Biochemist: The target is a DUF4936 domain-containing protein from Pigmentiphaga litoralis, possibly just one domain of it. The binder is an antibody Fv.

Target sequence: MSVSSHLYVYYKLADADQAAARLLAFQVLDAGKPWCDRTALQRRPELRDGVSTWMETYENVWDIGALEHAINAAAISSGLSARLASPRHAEIFEDIPVSLDFGSIE

Starting design: VH: EVHLVESGGALVKPGGSLKLSCAASGFTLSKSINSWVRQTPDKRLEWVATINNKGDYTYYPDSVKGQFTISRDNAKNTLYLQMSSLKSEDTAMYYCSIRTRSNDDYWGQGTSVTVSS VL: DVLMTQTPLSLPVSLGDQASISCKSSQSLLSPSGINYLEWYLQKPGQSPKLLVYKNNNRASGVPDRFSGSGSGTDFTLKISRVEAEDLGTYYCFQRWYTDRAFGGGTKLEIK

Here is the predicted structure of the unmutated complex.
């Protein structure tokens, strides 16, 4: 049985760019919504050397290829990618099952 | 047991409208991606609509965009295809299908639509 | 729209033969994550299509291991190592890249 997968996309941006980047990052999250169950935007609570680290979260991904295609295109077209102090880094994680009953009846 | 039953196929004149239904039992439609696929008399298969698990995103091939609308009623666990401005080339057997997150794939038996004068 | 070209149109075989069916797409079906969005279906007369292979090389539940998919990008092959009577019917490749979906034209596997 398949387990749920999640995509985490993180990057760095200068403090001065955070207000503008917020609007653009939500456009990117919106582009991802069709292919996952929930999205969120988070950041580390503290700056380091004037730089903030943000994380886009895409929970319970249905189609990782479609999700990545959509959010990568949106990051460019929205202008978010141009404001970042680092590349976008993406990592996929799977749930570690709590039970061996393999996707319990809903 | 997963079971999909299409209904609503009929003989319709060109320019007419028709709404197909696909009643699901044995699983919840919103736990899957749902599609309509048609098979024309020459046995070609053609995808015509998809709706995501949440029901808030739909997509279509250019050939039927603006002509067909997929929708779902979660309370009735039923998938729909609204067809308008029907043409002879829309004559086909129409199947509903679902794809689960684990890539299980189920199809109904189809409902026949004939567009003829 | 991604065009799918499937060959041959008809494939006559004897039981026990190996069979190969080719499918070519007009655009790459390979995602950045290394997934090929190519599937294979079998339709027997009077039945709806049944999924055989998804993501190019993953057999669907209950599909015998004599079926195998291979290829990448734009060129894909379905092989049946030893054809049995239950394998007869029409085979379709299918792409599901992003928001597009398209079937190949079909290959009828039939007895010589």
């Amino acid at each position: 049985m398949s387990v749920s997968s999640h995509l985490y996309v993180y990057y760095k941006l200068a403090d001065a760019d955070q207000a503008a980047a917020r609007l653009l990052a939500f456009q990117v999250l919106d582009a991802g919504k069709p292919w996952c169950d929930r999205t969120a935007l988070q950041r580390r609570p503290e700056l380091r050397d004037g730089v903030s680290t943000w994380m886009e979260t895409y929970e319970n991904v249905w189609d990782i290829g479609a999700l990545e295609h959509a959010i990568n295109a949106a990051a460019i077209s929205s202008g978010l990618s141009a404001r970042l102090a680092s590349p976008r880094h993406a990592e996929i994680f799977e749930d570690i099952p709590v039970s061996l009953d393999f996707g319990s009846i809903e | 047991e997963v079971h999909l039953v299409e209904s609503g196929g009929a003989l319709v004149k060109p320019g007419g409208s028709l709404k197909l239904s696909c009643a699901a039992s044995g699983f919840t439609l919103s736990k899957s991606i749902n599609s309509w696929v048609r098979q024309t008399p020459d046995k070609r298969l053609e995808w015509v609509a998809t709706i995501n698990n949440k029901g808030d995103y739909t997509y279509y091939p250019d050939s039927v965009k603006g002509q067909f609308t997929i929708s779902r009623d979660n309370a009735k666990n039923t998938l729909y295809l609204q067809m308008s401005s029907l043409k002879s080339e829309d004559t086909a057997m129409y199947y509903c299908s679902i794809r689960t997150r684990s890539n299980d794939d189920y199809w109904g038996q189809g409902t026949s639509v004939t567009v003829s004068s | 729209d991604v065009l799918m070209t499937q060959t041959p149109l008809s494939l006559p075989v004897s039981l026990g033969d190996q069979a190969s069916i080719s499918c070519k797409s007009s655009q790459s079906l390979l995602s950045p994550s290394g997934i090929n969005y190519l599937e294979w279906y079998l339709q027997k007369p009077g039945q709806s299509p049944k999924l055989l292979v998804y993501k190019n090389n993953n057999r669907a539940s209950g599909v015998p291991d004599r079926f195998s998919g291979s290829g990448s990008g734009t060129d894909f092959t379905l092989k049946i190592s030893r054809v049995e009577a239950e394998d007869l019917g029409t085979y379709y490749c299918f792409q599901r890249w992003y928001t597009d979906r398209a079937f190949g034209g079909g290959t009828k596997l039939e007895i010589k």

Where is the site?

Structural biologist: It spans the helix carrying Gly65 and Glu68, the loops bearing Trp35 and Trp62, and nearby strands. Numbering is sequential along each chain; I label binder residues heavy or light, and unlabelled ones are the target's. All structures and outcomes here are computed, with no experimental check.

Biochemist: The template is the best design so far, initially the starting one. Is heavy Thr100Ser bad news for binding?

Structural biologist: No, the prediction is neutral. This CDR-H3 threonine only grazes Trp62 and serine makes no lasting contact, so the methyl group seems dispensable. The template stays.

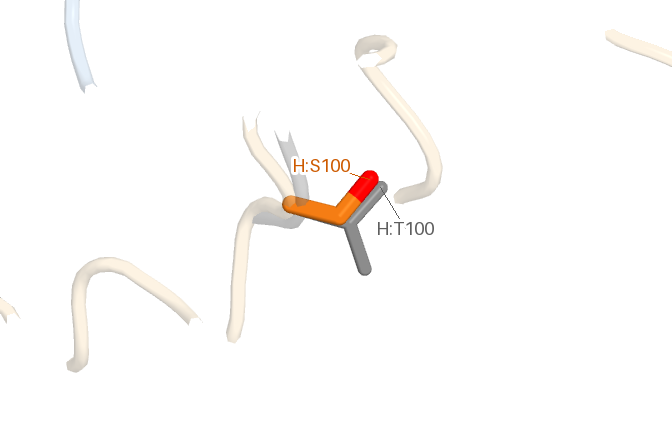
Heavy Thr100Ser, with no target residue near enough to draw; close-ups show old side chains gray, new ones orange and target residues blue. Only one of the repeated predictions is pictured each time, with dashes for its possible hydrogen bonds; the text counts only contacts that most of the models share.

Biochemist: Is binding lost with heavy Ile33Val?

Structural biologist: No, it's predicted to be preserved. The pose shifts, and this CDR-H1 residue trades Trp62 for Trp35. Heavy Arg101 loses its salt bridge to Asp37 while light Ser31 gains a hydrogen bond to Glu68, perhaps compensating. Isoleucine stays.

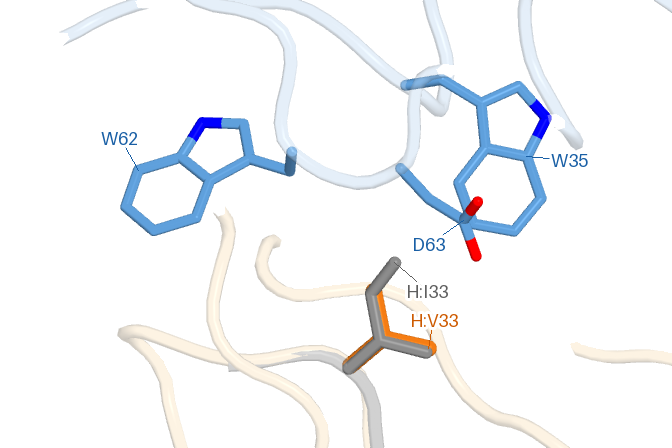
Heavy Ile33Val with Trp35, Trp62 and Asp63, the old binder overlaid on the new pose.

Biochemist: After light Tyr37Arg, does the binder bind more or less avidly?

Structural biologist: Less avidly, by prediction. The CDR-L1 tyrosine hydrogen-bonds to Asp63 and the Gly65 backbone. Arginine forms a salt bridge with Asp63, but the pose moves and heavy Arg101 loses backbone hydrogen bonds to Asn60 and Val61. The charge pair apparently cannot repay those losses, so it is dropped.

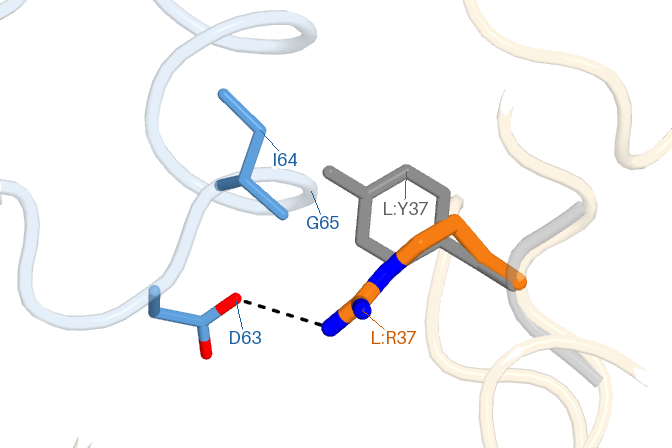
Light Tyr37Arg with Asp63, Ile64 and Gly65, the old binder overlaid.

Biochemist: Assume light Ser33Phe/Tyr37Leu is introduced. Is binding predicted to drop?

Structural biologist: Yes, it is. Phenylalanine reaches a greasy patch including Leu7, Val9 and Ile71, but cannot make serine's side-chain hydrogen bond to Glu68. Leucine touches Gly65 without tyrosine's hydrogen bonds, and the pose shifts. Either could be responsible; neither is kept.

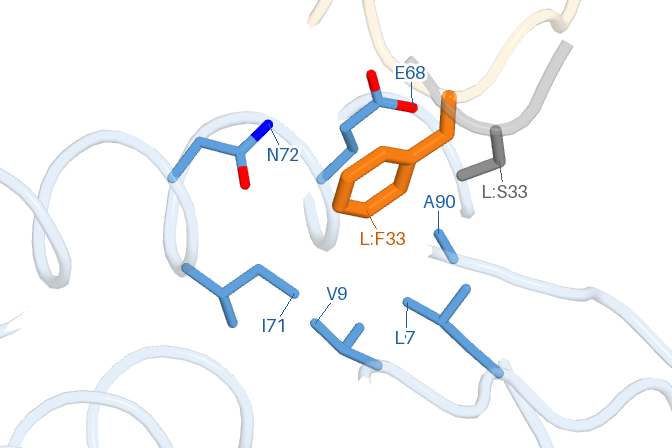
Light Ser33Phe with Leu7, Val9, Glu68 and Ile71, the old binder overlaid.

Biochemist: Should I prioritize light Tyr37His?

Structural biologist: Yes, predicted binding rises. Histidine gives up tyrosine's hydrogen bonds and rests against Ile64 and Gly65. The binder resettles: heavy Ile33 moves from Trp62 to Trp35, and light Ser31 hydrogen-bonds to Glu68. A compact ring may suit the start of the helix, though similar shifts brought no gain earlier. This becomes the template.

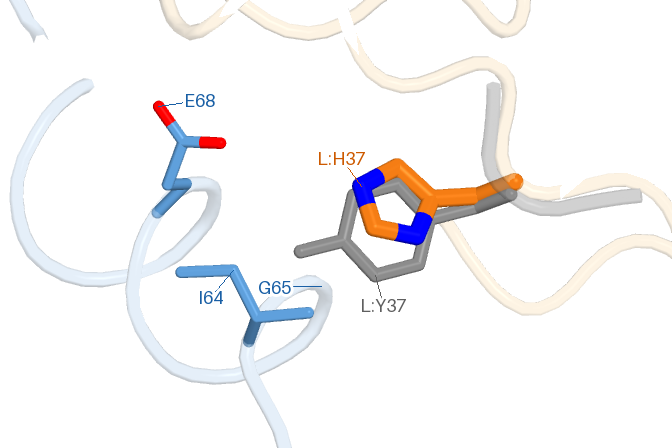
Light Tyr37His with Ile64, Gly65 and Glu68, the old binder overlaid.

Biochemist: How does heavy Asn52Ile/light Trp97Leu compare with the template in affinity?

Structural biologist: It falls short in the model. In CDR-H2, isoleucine cannot make asparagine's hydrogen bond to the Pro34 backbone. In CDR-L3, tryptophan covers Gly65, Glu68 and His69, whereas leucine reaches only Gly65. Either loss could matter, and the template stands.

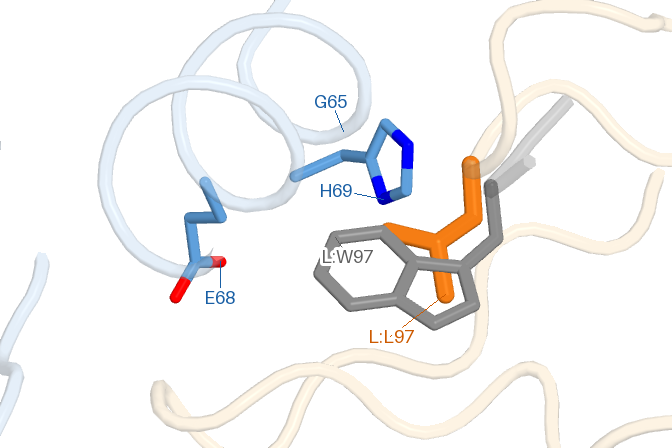
Light Trp97Leu with Gly65, Glu68 and His69.

Biochemist: Is light Trp97Phe/Thr99Ile bad news?

Structural biologist: No, good news: computed binding rises. Phenylalanine keeps tryptophan's helix contacts. Light Thr99 hardly reaches His69, while isoleucine settles against Trp35, a natural partner for a hydrophobic side chain. This step cannot divide the credit, and both substitutions carry forward.

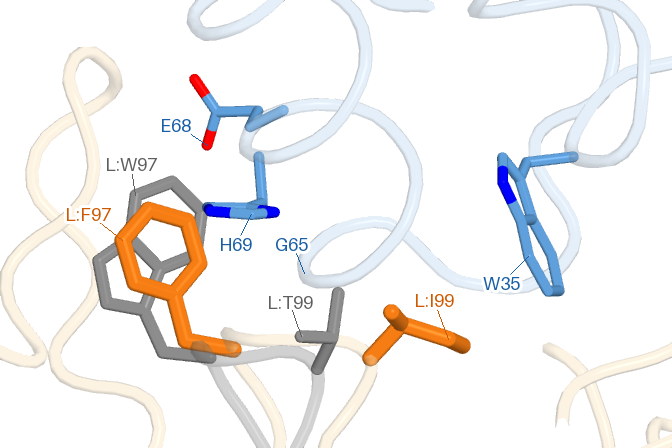
Light Trp97Phe/Thr99Ile with Trp35, Gly65, Glu68 and His69.

Biochemist: Is binding lost with light Pro32Arg/Tyr98Ser?

Structural biologist: No, a gain is predicted. In CDR-L1, proline touches Glu68 and Asn72, while arginine lies against Arg88, despite their like charges. In CDR-L3, serine retains tyrosine's contact with His69. These contacts don't readily explain the gain, but both substitutions join the template.

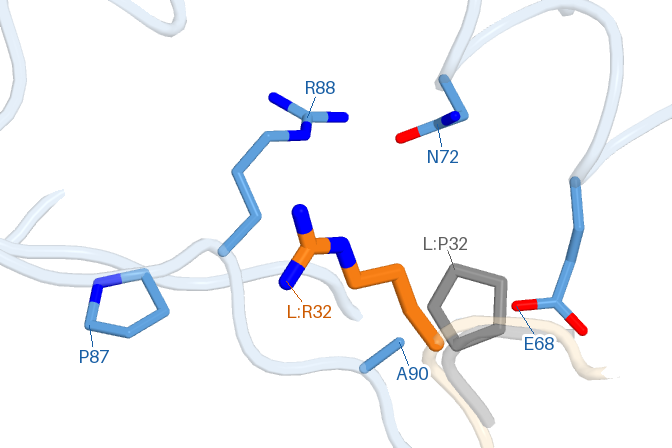
Light Pro32Arg with Glu68, Asn72 and Arg88.

Biochemist: After light His37Tyr, is binding more or less avid?

Structural biologist: Apparently neither; the prediction is about unchanged. Tyrosine keeps the Ile64 and Gly65 contacts and hydrogen-bonds to Glu68, while light Ile35 loses Ile92. Histidine stays, but its earlier advantage seems to depend on the surrounding residues or pose.

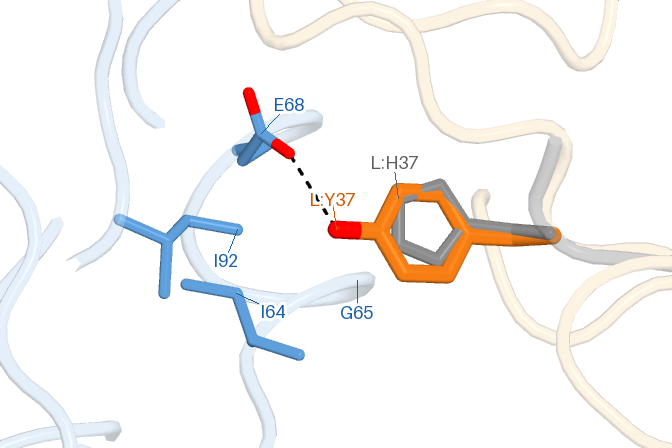
Light His37Tyr with Ile64, Gly65, Glu68 and Ile92.

Biochemist: Assume heavy Tyr57His/light Phe97Leu is introduced. Is binding expected to drop?

Structural biologist: Yes, a drop is expected. The CDR-H2 tyrosine covers Pro34 and Trp35, but the smaller histidine keeps only Pro34. Leucine again leaves Glu68 and His69 untouched. Lost aromatic surface at either position is a plausible cause, and both are set aside.

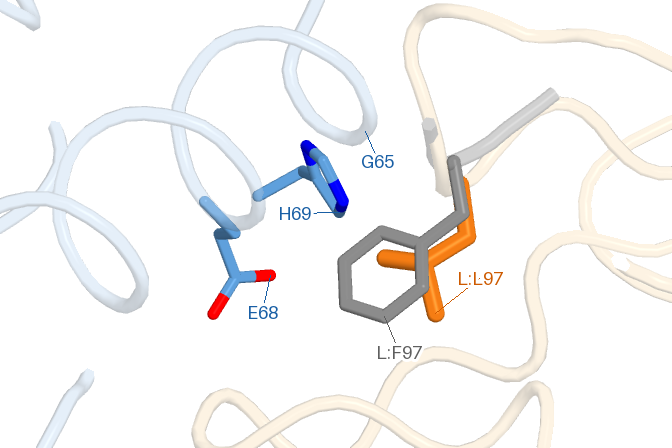
Light Phe97Leu with Gly65, Glu68 and His69.

Biochemist: Should I prioritize heavy Ser32Asp/light Ser31Arg?

Structural biologist: No, predicted binding falls sharply. In CDR-H1, aspartate puts a charge against Trp62, which serine only brushes. In CDR-L1, arginine replaces serine's hydrogen bond to Glu68 with a salt bridge, but light Ser33 loses its backbone bond to Glu68 and its contact with Ala90. Crowding or the misplaced charge could be responsible. The template is unchanged.

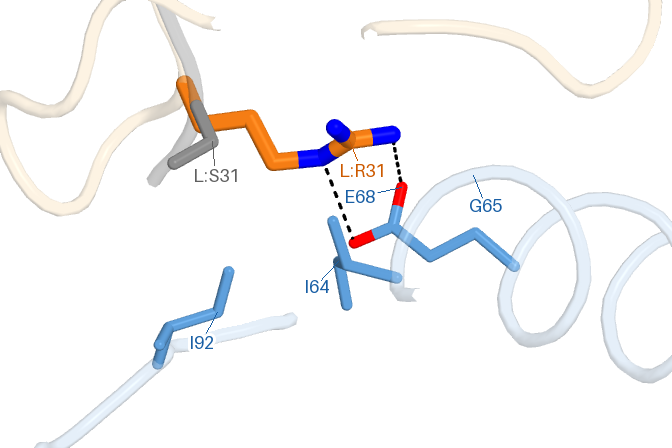
Light Ser31Arg with Ile64, Gly65 and Glu68, the old binder overlaid.

Biochemist: How does light Arg32Pro/Arg96His compare with the template?

Structural biologist: Its modelled affinity falls short. Proline returns to Glu68, leaving Arg88. In CDR-L3, light Arg96 forms a salt bridge with Asp63, which the shorter, mostly neutral histidine scarcely reaches. That loss is a likely contributor, though it isn't isolated. Both arginines stay.

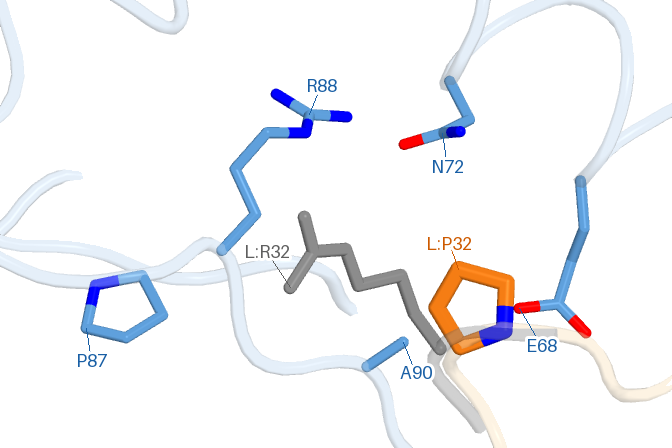
Light Arg32Pro with Glu68, Asn72 and Arg88.

Biochemist: Is heavy Tyr57Phe/light Ser31Phe bad news?

Structural biologist: Yes, predicted binding suffers badly. Heavy Phe57 still covers Pro34 and Trp35. Light Phe31 touches Glu68, His69 and Asn72 but forfeits serine's hydrogen bond, and light Phe97 loses Gly65 and Glu68. I suspect bulk at light position 31, although neither large replacement there comes alone. The pair is discarded.

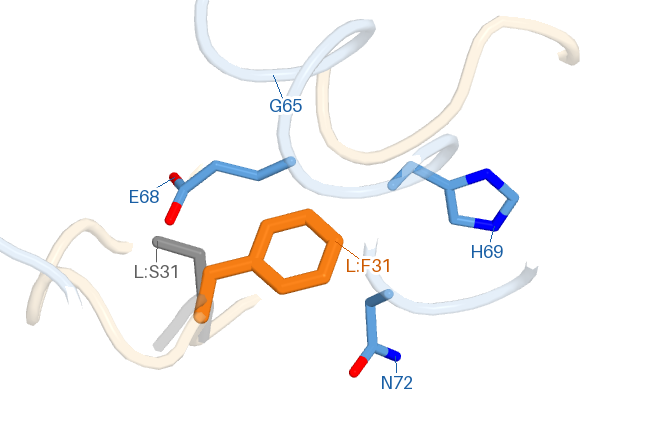
Light Ser31Phe with Gly65, Glu68, His69 and Asn72.

Biochemist: Is binding lost with heavy Ile33Phe/light His37Leu?

Structural biologist: Yes, it declines in the model. Phenylalanine extends beyond Trp35 to Trp62 and Asp63, but heavy Lys31 loses Trp62 and heavy Asn52 loses Trp35. Leucine keeps histidine's contacts without its polar ring. Displaced neighbours or the missing ring may explain it; neither substitution is kept.

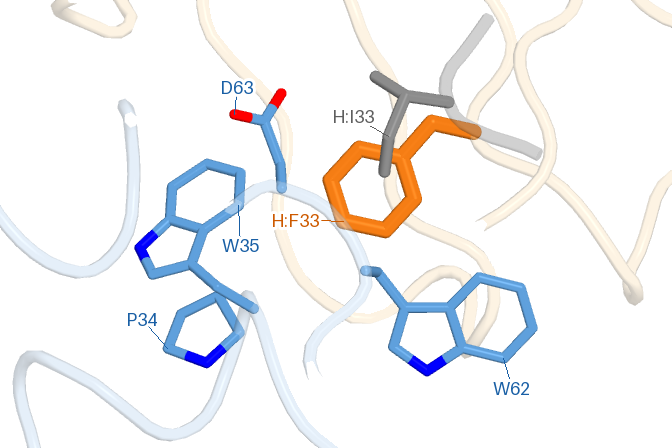
Heavy Ile33Phe with Pro34, Trp35, Trp62 and Asp63.

Biochemist: After heavy Ser102Thr/light Ile35Leu, is binding more or less avid?

Structural biologist: Neither, judging by the prediction. In CDR-H3, threonine touches Ser2 just as serine does. In CDR-L1, leucine keeps Ile92 and adds Ile64. These conservative swaps seem tolerated, and the template stays.

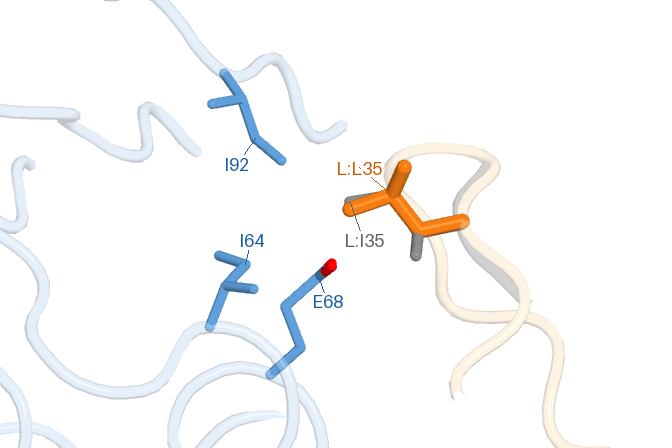
Light Ile35Leu with Ile64, Glu68 and Ile92.

Biochemist: Assume heavy Ser102Arg/light Arg32Lys is introduced. Is binding predicted to drop?

Structural biologist: No, it's predicted to stay level. Heavy Arg102 exchanges the Ser2 contact for a hydrogen bond to the Met1 backbone, and lysine lies against Arg88 as arginine does. Both positions appear to allow some variety. The template is retained.

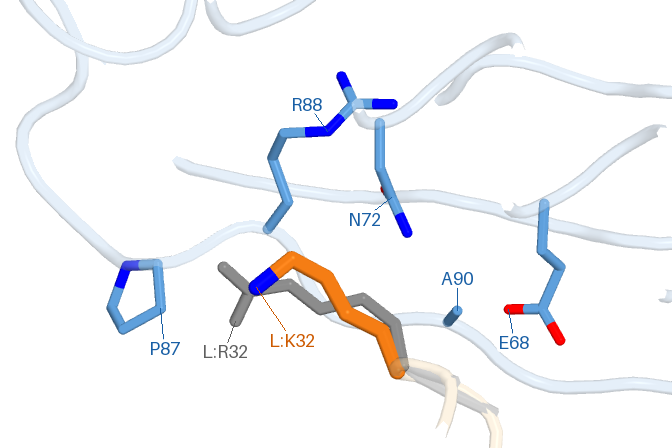
Light Arg32Lys with Glu68, Asn72 and Arg88.

Biochemist: Which design is best overall?

Structural biologist: The one carrying light Pro32Arg/Tyr37His/Trp97Phe/Tyr98Ser/Thr99Ile, with the heavy chain unchanged. It is predicted to bind far better than the start, with a confidently modelled interface.

Final design: VH: EVHLVESGGALVKPGGSLKLSCAASGFTLSKSINSWVRQTPDKRLEWVATINNKGDYTYYPDSVKGQFTISRDNAKNTLYLQMSSLKSEDTAMYYCSIRTRSNDDYWGQGTSVTVSS VL: DVLMTQTPLSLPVSLGDQASISCKSSQSLLSRSGINHLEWYLQKPGQSPKLLVYKNNNRASGVPDRFSGSGSGTDFTLKISRVEAEDLGTYYCFQRFSIDRAFGGGTKLEIK

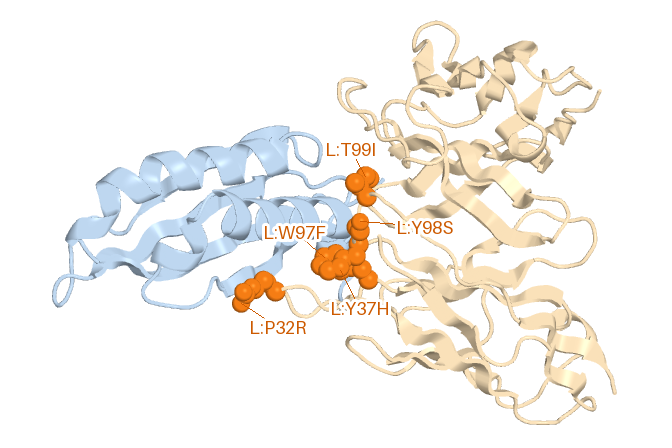
The final complex, with the target pale blue, the binder pale orange and side chains that differ from the start as orange spheres.

Biochemist: What does this target want from a binder?

Structural biologist: Along the helix, the predictions favor small hydroxyl side chains at light 31 and 33 to hydrogen-bond with Glu68, histidine or tyrosine at light 37 against Ile64 and Gly65, and an aromatic ring at light 97 spanning Gly65 to His69. They favor arginine at light 96, which pairs with Asp63, as does light Arg101.

Around Pro34 and Trp35, they favor medium-sized hydrophobic residues at heavy 33 and light 99, an aromatic at heavy 57, and heavy Asn52 bonding to the backbone. Heavy 100 and 102 look permissive, and light 32 accepts arginine or lysine.

They argue against arginine at light 37 and, from paired substitutions only, against bulk at light 31 and leucine at light 37 or 97. An added salt bridge or a wider contact is not in itself a predicted gain, especially when neighbouring residues lose their hold.